# Exploring a minibinder's interface with a bacterial EIIB domain

The starting design is a 65-residue minibinder that lays a strand and two helices against its target, the EIIB type-1 domain of the beta-glucoside-specific PTS component EIIBCA from Escherichia coli.

Target sequence: MTELARKIVAGVGGADNIVSLMHCATRLRFKLKDESKAQAEVLKKTPGIIMVVESGGQFQVVIGNHVADVFLAVNSVAGLDEKA

Starting binder sequence: QRYTFTFNPEYIKKNAREILRILKAAPEKDAGNPRDARESRIILRALLIPLKMGGKDFTIVMYVQ

A model of the two together, with the target as the first chain:
Amino acid sequence: MTELARKIVAGVGGADNIVSLMHCATRLRFKLKDESKAQAEVLKKTPGIIMVVESGGQFQVVIGNHVADVFLAVNSVAGLDEKA
Amino acid sequence: QRYTFTFNPEYIKKNAREILRILKAAPEKDAGNPRDARESRIILRALLIPLKMGGKDFTIVMYVQ
């Protein structure tokens, strides 16, 4: 879980590149500062990632049923969780 | 609306049955947000392309109204 989360954070260009993160039933939904830093080709080869979807200014990582666990791990790795 | 899909055909082929089960159920699980449910159906459509084409390494671009 944590290793996958670290690879995802690196693959979207690092913690500083993440504006916001949400999730659906199967997908992580990132808003990024600079989409050119995202590495969809690297992420697609990462075990646990079904596919990468780019649309409407969002960078999405499709995980599947474990998305909620991965979301929490990404928040922790990237420092996005409850700092306020 | 333009969608770009990047996928690993080896992973999809190796886990096709489980991935299809998961993604076929996603629109219903996302039904509380119609836009999320609609995107889940679009993603399912995109997944079927590599499964039918023998799993070459693809990036797929789709335009959806």
């Amino acid at each position: 879980m944590t290793e996958l989360a670290r690879k995802i954070v690196a693959g979207v260009g690092g913690a500083d590149n993440i504006v916001s993160l949400m999730h659906c039933a199967t997908r992580l939904r990132f808003k990024l500062k600079d989409e050119s830093k995202a590495q969809a080709e690297v992420l697609k080869k990462t075990p646990g990632i079904i596919m990468v979807v780019e649309s409407g200014g969002q960078f999405q990582v499709v995980i599947g049923n474990h998305v909620a666990d991965v979301f929490l791990a990404v928040n922790s790795v990237a420092g996005l969780d409850e700092k306020a | 609306q333009r969608y770009t899909f990047t996928f690993n055909p080896e992973y999809i082929k190796k886990n096709a049955r489980e991935i299809l089960r998961i993604l076929k159920a996603a629109p219903e699980k996302d039904a509380g947000n119609p836009r999320d449910a609609r995107e889940s159906r679009i993603i399912l459509r995109a997944l079927l392309i590599p499964l039918k084409m023998g799993g070459k390494d693809f990036t797929i671009v789709m335009y959806v109204q």

No binder here has been made or tested; all structures and binding effects are computed. Residues belong to the binder unless identified as the target's.

The binder's first strand pairs with a target strand, with backbone hydrogen bonds from Thr4 and Thr6 to target Glu54 and Val52. Its first helix covers target Ile50 and reaches the loop holding target Ala25. Its second helix rests on target Met51 and faces the positive charges of target Arg27 and Arg29.

## Step 1. S40D

Does S40D impair binding to the target?

Prediction: No, it improves binding, and the variant becomes the running best.

Ser40, in the second helix, hydrogen-bonds to target Arg27. Aspartate makes this a salt bridge, and the pairing of opposite charges plausibly explains the gain in this design.

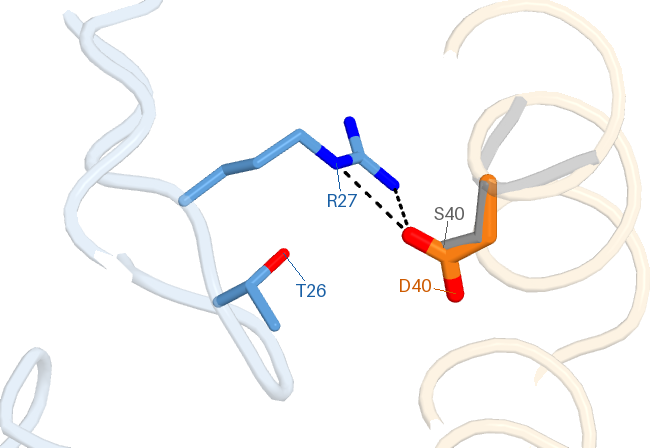
S40D beside target Thr26 and Arg27, with the old side chain gray, the new one orange and target residues blue. Dashes in these pictures mark polar contacts in a single prediction; some don't hold up in repeat predictions, and the text doesn't count them.

## Step 2. D36A and D40S

Is D36A with D40S expected to enhance or reduce affinity?

Prediction: It is expected to reduce affinity slightly, so the running best stands.

Both changes strip charge from the second helix. Ala36 still touches target Cys24 but loses the salt bridge to target Arg29, while Ser40 returns to a hydrogen bond with target Arg27. Weaker attraction may be responsible, though this step cannot separate the changes.

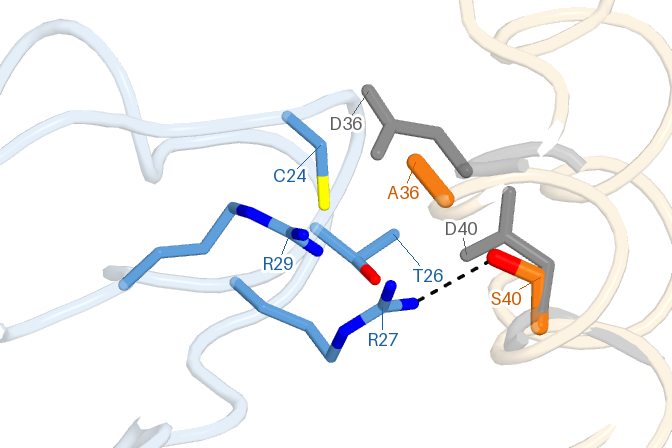
D36A and D40S beside target Cys24, Thr26, Arg27 and Arg29.

## Step 3. D30I

Is D30I likely to improve, impair or maintain binding?

Prediction: It likely impairs binding severely and is dropped.

Asp30, in the first helix, lies against target Ala25 and hydrogen-bonds to its backbone. Isoleucine's side chain cannot form that bond and finds no lasting contact, suggesting that an anchor has been lost.

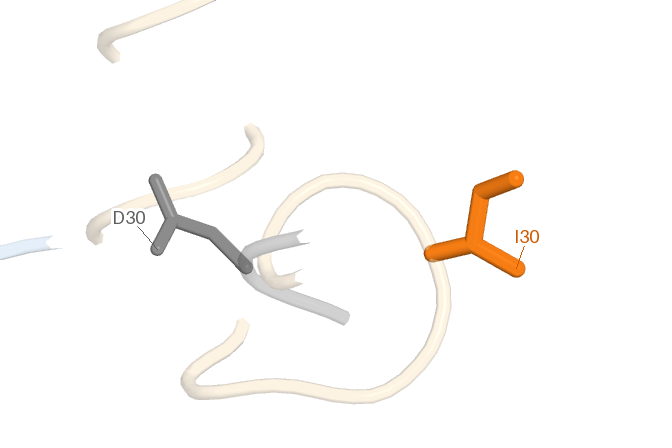
D30I, with the old binder laid onto the new pose and no target residue near enough to draw.

## Step 4. D30M

How does the D30M variant bind compared with the running best?

Prediction: It binds far more weakly, so Asp30 stays.

Methionine keeps contact with target Ala25 but lacks the hydrogen bond to its backbone. Nonpolar contact alone seems a poor substitute for aspartate's polar grip.

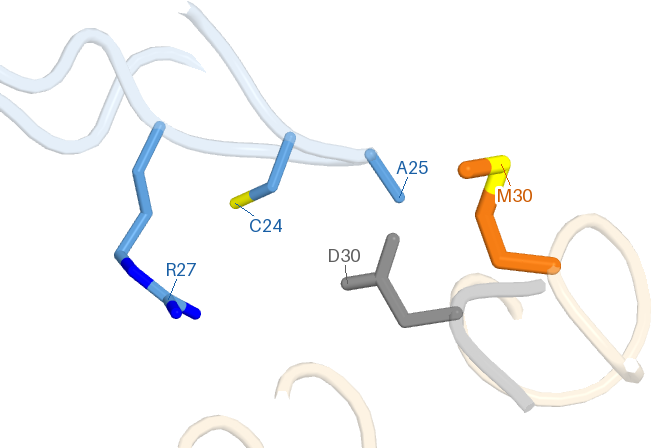
D30M beside target Cys24, Ala25 and Arg27.

## Step 5. R35E and F58E

Is the variant with R35E and F58E likely to gain or lose affinity?

Prediction: It is likely to gain affinity, and both changes enter the running best.

In the second strand, Phe58 only grazes target Lys44, whereas Glu58 forms a salt bridge with it, despite the like charge of target Glu41 nearby. Position 35, in the second helix, has no stable contact before or after, although a negative charge may suit the target's arginine patch. Neither change can be credited alone.

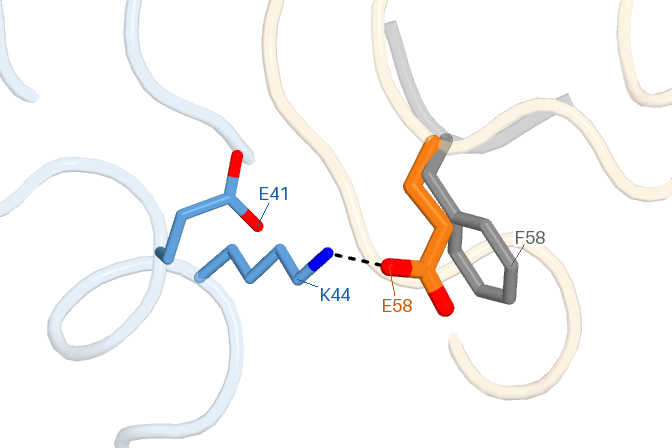
F58E beside target Glu41 and Lys44.

## Step 6. A16R and D36A

Is A16R with D36A harmful or helpful to the complex?

Prediction: Neither; the pair is roughly neutral and is not kept.

Position 16, in the first helix, makes no lasting target contact either way. Ala36 gives up the salt bridge to target Arg29, but Glu35 now forms one, which may compensate.

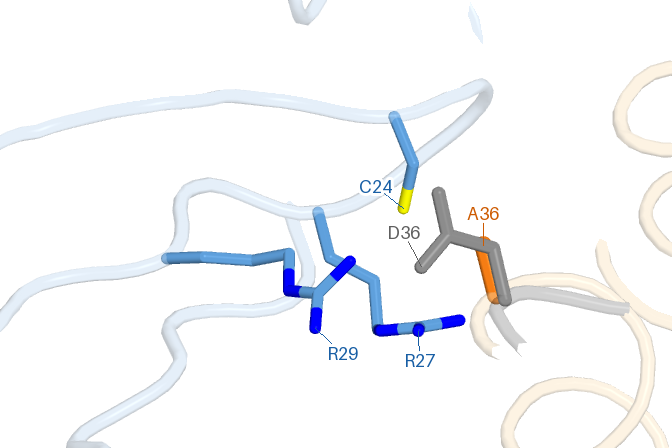
D36A beside target Cys24, Arg27 and Arg29.

## Step 7. N8W

Does N8W impair binding to the target?

Prediction: No; binding is about the same, and the running best stands.

Asn8, in the loop after the first strand, only brushes target Lys44 in this design. Tryptophan leans against target Lys45 instead, apparently gaining little from its extra bulk.

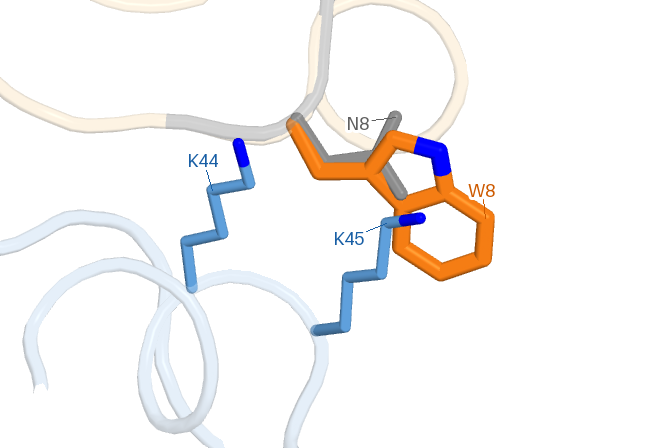
N8W beside target Lys44 and Lys45.

## Step 8. D40S and E58V

Is D40S with E58V expected to enhance or reduce affinity?

Prediction: It is expected to enhance affinity, and both changes are carried forward.

Ser40 trades the salt bridge with target Arg27 for a hydrogen bond. Val58 loses the bridge to target Lys44 but also ends the repulsion from target Glu41. Meanwhile, Asn8 gains hydrogen bonds to the backbone of target Lys44 and Thr46. Less repulsion and a better-seated loop may outweigh the lost bridges, though each change's share is unknown.

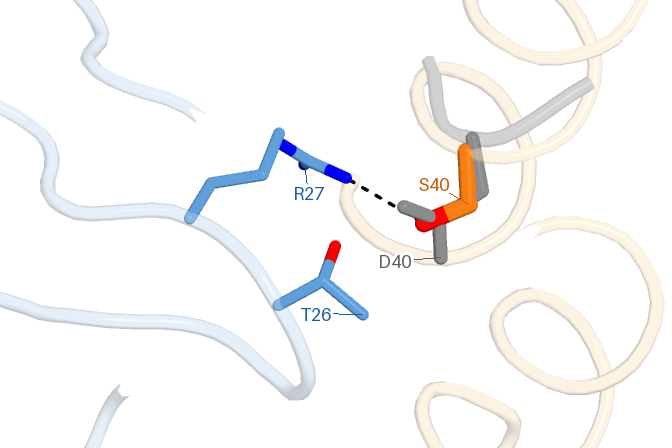
D40S beside target Thr26 and Arg27.

## Step 9. D36A

Is D36A alone likely to improve, impair or maintain binding?

Prediction: It likely maintains binding, and the running best keeps Asp36.

Alanine preserves the backbone hydrogen bond to target Arg27 but loses the contacts with target Cys24 and Arg29. Glu39 picks up the salt bridge to target Arg29, again suggesting that neighboring acids can cover for Asp36.

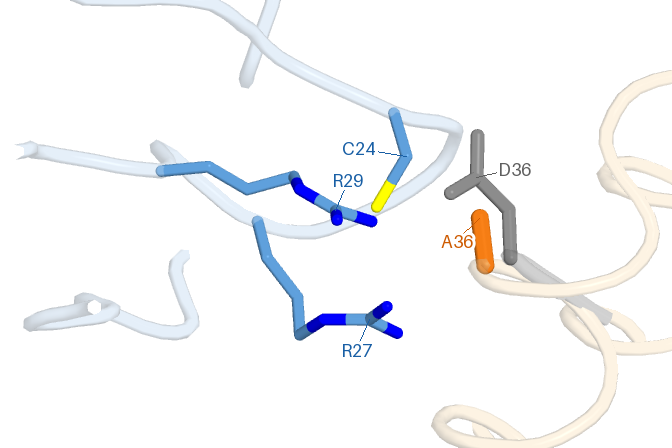
D36A beside target Cys24, Arg27 and Arg29.

## Step 10. T4L and L23E

How does the variant with T4L and L23E bind compared with the running best?

Prediction: It binds far more weakly and is set aside.

Leu4 keeps the strand pairing and adds packing against target Glu54. In the first helix, Glu23 touches target Thr26 as leucine does and adds a hydrogen bond. Partly burying a charge there may cost more than the bond repays, and Tyr11 slips off target Pro47 and Ile49. Either change could be responsible.

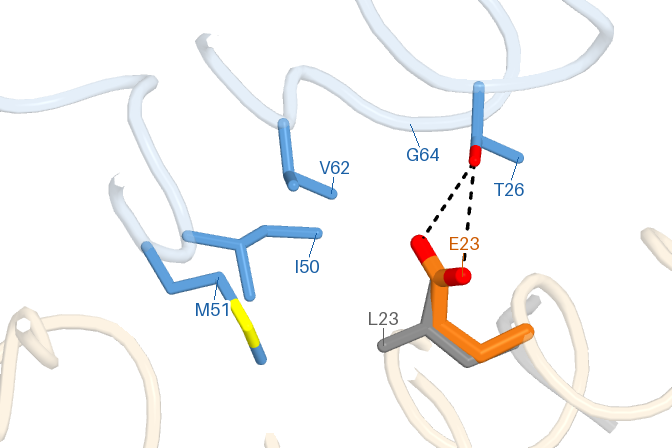
L23E beside target Thr26, Ile50, Met51, Val62 and Gly64.

## Step 11. K29L

Is the K29L variant likely to gain or lose affinity?

Prediction: It is likely to lose a great deal, so Lys29 stays.

Both side chains rest against target Ala25 from the first helix, so the local contacts do not explain the loss. Farther away, Asn8 lets go of target Lys44 and Thr46, hinting at a shifted fit.

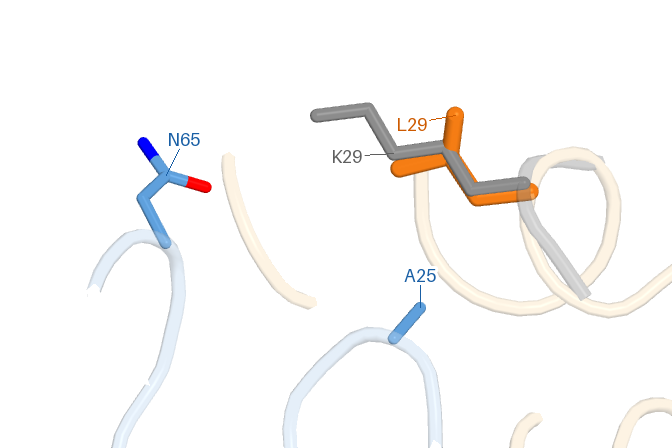
K29L beside target Ala25 and Asn65.

## Step 12. L47F and T59V

Is L47F with T59V harmful or helpful to the complex?

Prediction: Very harmful; neither change is kept.

Position 47, in the second helix, still meets target Met51, and position 59, in the second strand, still has no firm contact. However, Phe7 loses its contact with target Met51 and Asn8 loses hydrogen bonds. The larger ring may crowd this patch, or Val59 may disturb the binder's fold.

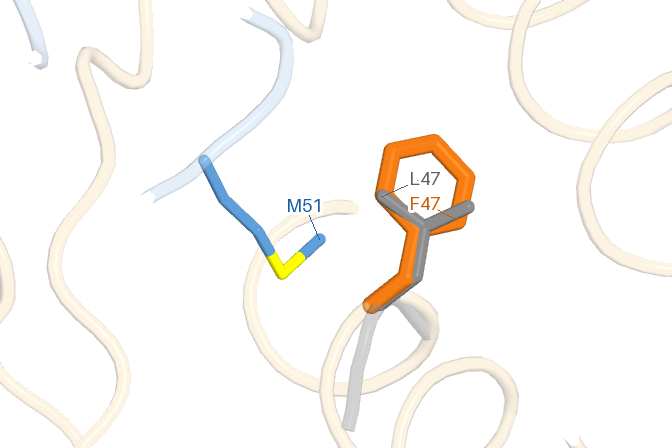
L47F beside target Met51.

## Step 13. Y3R and D36E

Does Y3R with D36E impair binding?

Prediction: No; binding is left roughly intact, and the running best is unchanged.

In the first strand, Arg3 lies against target Ser55 as tyrosine does. Glu36 keeps the contact with target Cys24 and the backbone bond to target Arg27, but not the salt bridge to target Arg29. That bridge again looks dispensable.

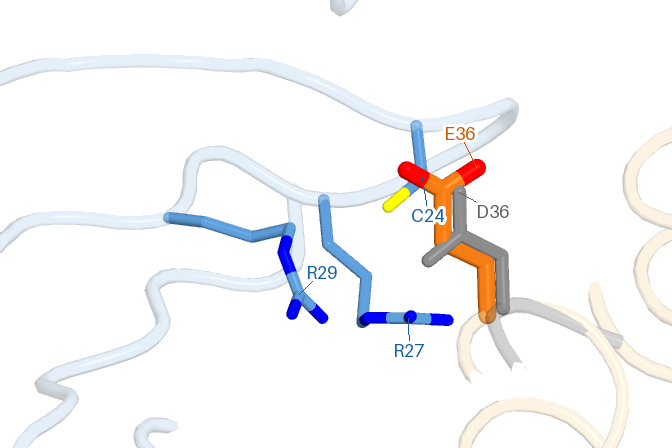
D36E beside target Cys24, Arg27 and Arg29.

## Step 14. T4R and D36T

Is T4R with D36T expected to enhance or reduce affinity?

Prediction: It is expected to reduce affinity sharply and is discarded.

Arg4 retains the strand pairing and adds packing against target Glu54, while Thr36 holds target Arg29 by a hydrogen bond in place of a salt bridge. Asn8 releases target Lys44 and Thr46. Since alanine is tolerated at position 36, lost charge alone is an unlikely cause; Arg4 or threonine's branched shape may matter more.

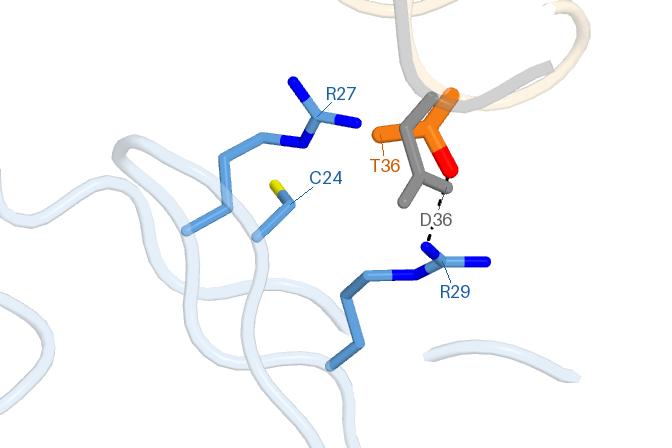
D36T beside target Cys24, Arg27 and Arg29.

## Step 15. D30M and E39N

Is D30M with E39N likely to improve, impair or maintain binding?

Prediction: It likely impairs binding greatly and is not carried forward.

In the running best, Asp30 and the second helix's Glu39 both form salt bridges with target Arg27, and they hydrogen-bond to target Ala25 and Gln60, respectively. The variant cannot be placed reliably, so its contacts are unknown. D30M is already damaging in step 4, leaving the role of E39N unclear.

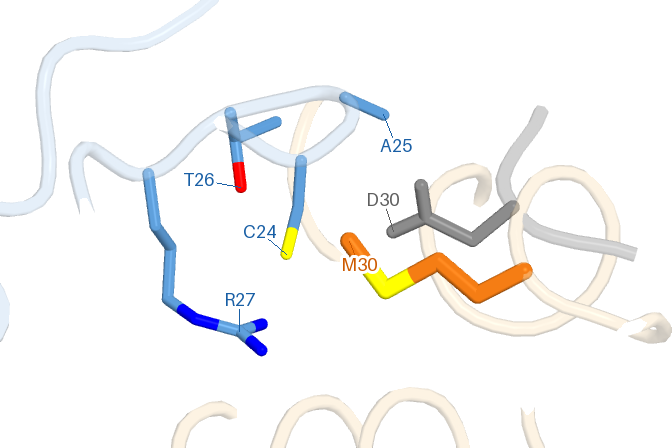
D30M with target Cys24, Ala25, Thr26 and Arg27.

## Step 16. I19M

How does the I19M variant bind compared with the running best?

Prediction: It binds more weakly, so Ile19 stays.

Both residues touch target Ile50 from the first helix, but with methionine, Tyr11 loses its hold on target Pro47, Gly48 and Ile49. Isoleucine's compact shape may seat this helix better.

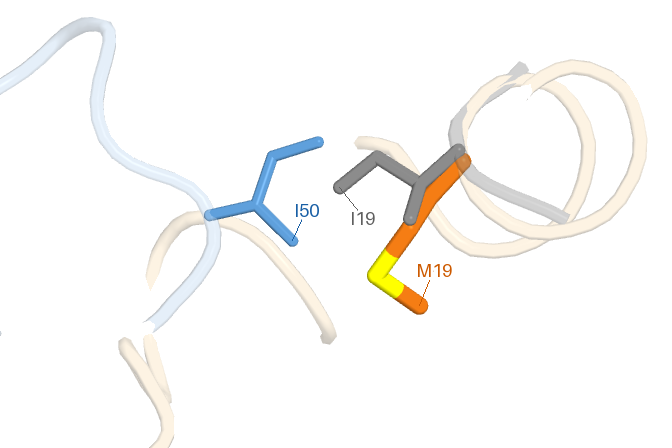
I19M beside target Ile50.

## Step 17. I22W and S40E

Is the variant with I22W and S40E likely to gain or lose affinity?

Prediction: It is likely to lose affinity heavily and is dropped.

In the first helix, Ile22 touches target Gly64 and Asn65, whereas Trp22 touches target Gly64 and Thr26. Glu40 also reaches target Thr26 and replaces serine's hydrogen bond to target Arg27 with a salt bridge. Yet Ile19 and Leu23 lose their packing and Asp30 its bond to target Ala25, suggesting that the larger side chains displace the first helix.

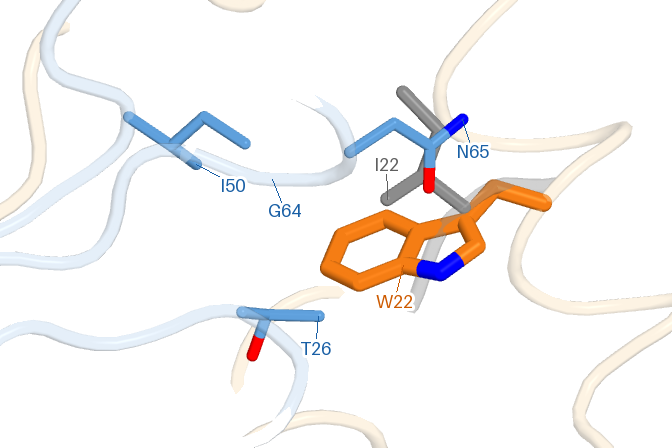
I22W beside target Thr26, Ile50, Gly64 and Asn65.

## Step 18. K29L and D36I

Is K29L with D36I harmful or helpful to the complex?

Prediction: Strongly harmful; the running best stands.

Leu29 still touches target Ala25, and Ile36 replaces the salt bridge to target Arg29 with simple packing. Asn8 loses the same contacts as in step 11, so K29L could account for the result by itself.

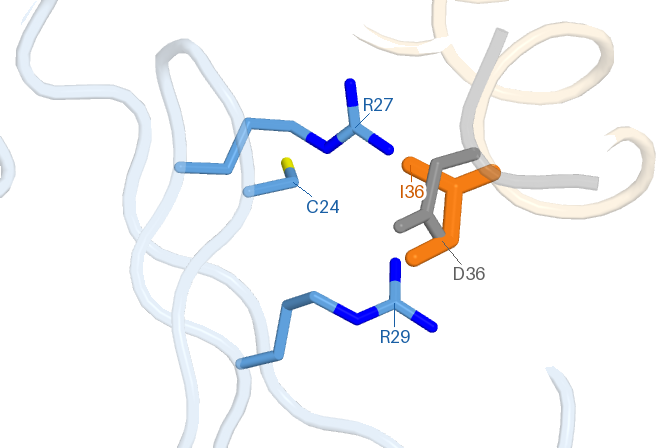
D36I beside target Cys24, Arg27 and Arg29.

## Step 19. S40D and M53N

Does S40D with M53N impair binding?

Prediction: Yes, binding is badly impaired, and neither change is kept.

Asp40 again turns the hydrogen bond with target Arg27 into a salt bridge, but Gln1 and Asn8 lose contacts. Position 53, in the second helix, has no stable target contact in either form. Because S40D helps in step 1, M53N may be disturbing the binder's own packing, though the surrounding sequence now differs too.

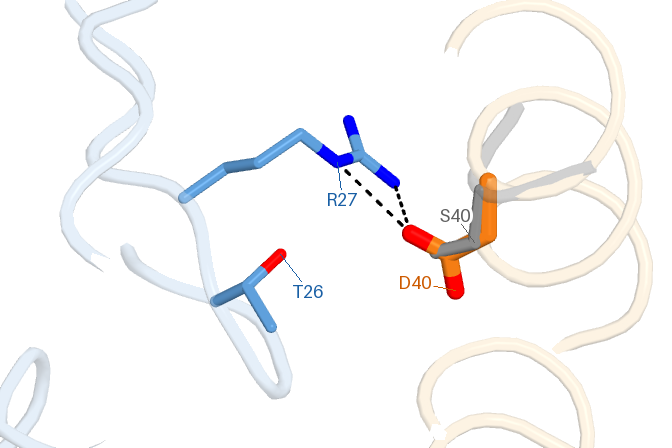
S40D beside target Thr26 and Arg27.

## The resulting design

The overall best comes from step 8 and is predicted to bind far better than the start. It differs only by R35E and F58V, since position 40 returns to serine.

Final binder sequence: QRYTFTFNPEYIKKNAREILRILKAAPEKDAGNPEDARESRIILRALLIPLKMGGKDVTIVMYVQ

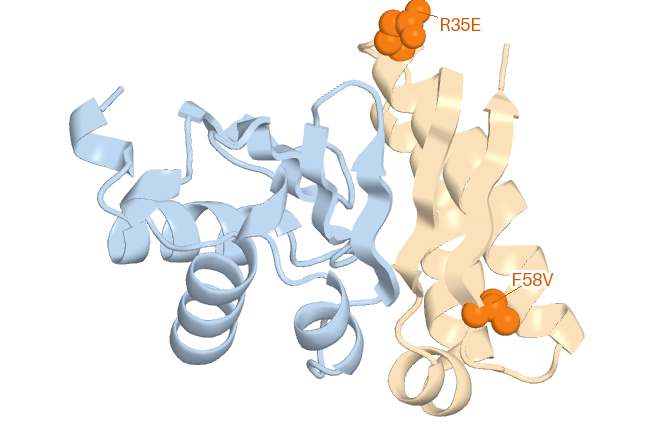
The whole final complex, with the target pale blue, the binder pale orange and side chains that differ from the start as orange spheres.

## What does this target want from a binder?

The predictions favor a strand that pairs with target Val52 and Glu54, followed by a loop where Asn8 bonds to the target's backbone. Many poorer variants loosen this loop. Beside it, they favor medium-sized nonpolar side chains: Ile19 against target Ile50, Ile22 and Leu23 against target Gly64 and Thr26, and Leu47 against target Met51. Aromatic bulk at 22 or 47 and charge at 23 look risky, although each appears only alongside another change.

Around target Ala25 and Arg27, the clearest predicted preferences are aspartate at 30 and lysine at 29, where nonpolar replacements are best avoided. Nearby acids such as Glu39 complement the target's arginines, but extra salt bridges do not guarantee a gain: position 36 tolerates alanine, and position 40 takes serine or aspartate depending on context. Finally, the predictions favor Glu35 together with Val58, although neither holds a steady contact, so residues just outside the interface also deserve attention.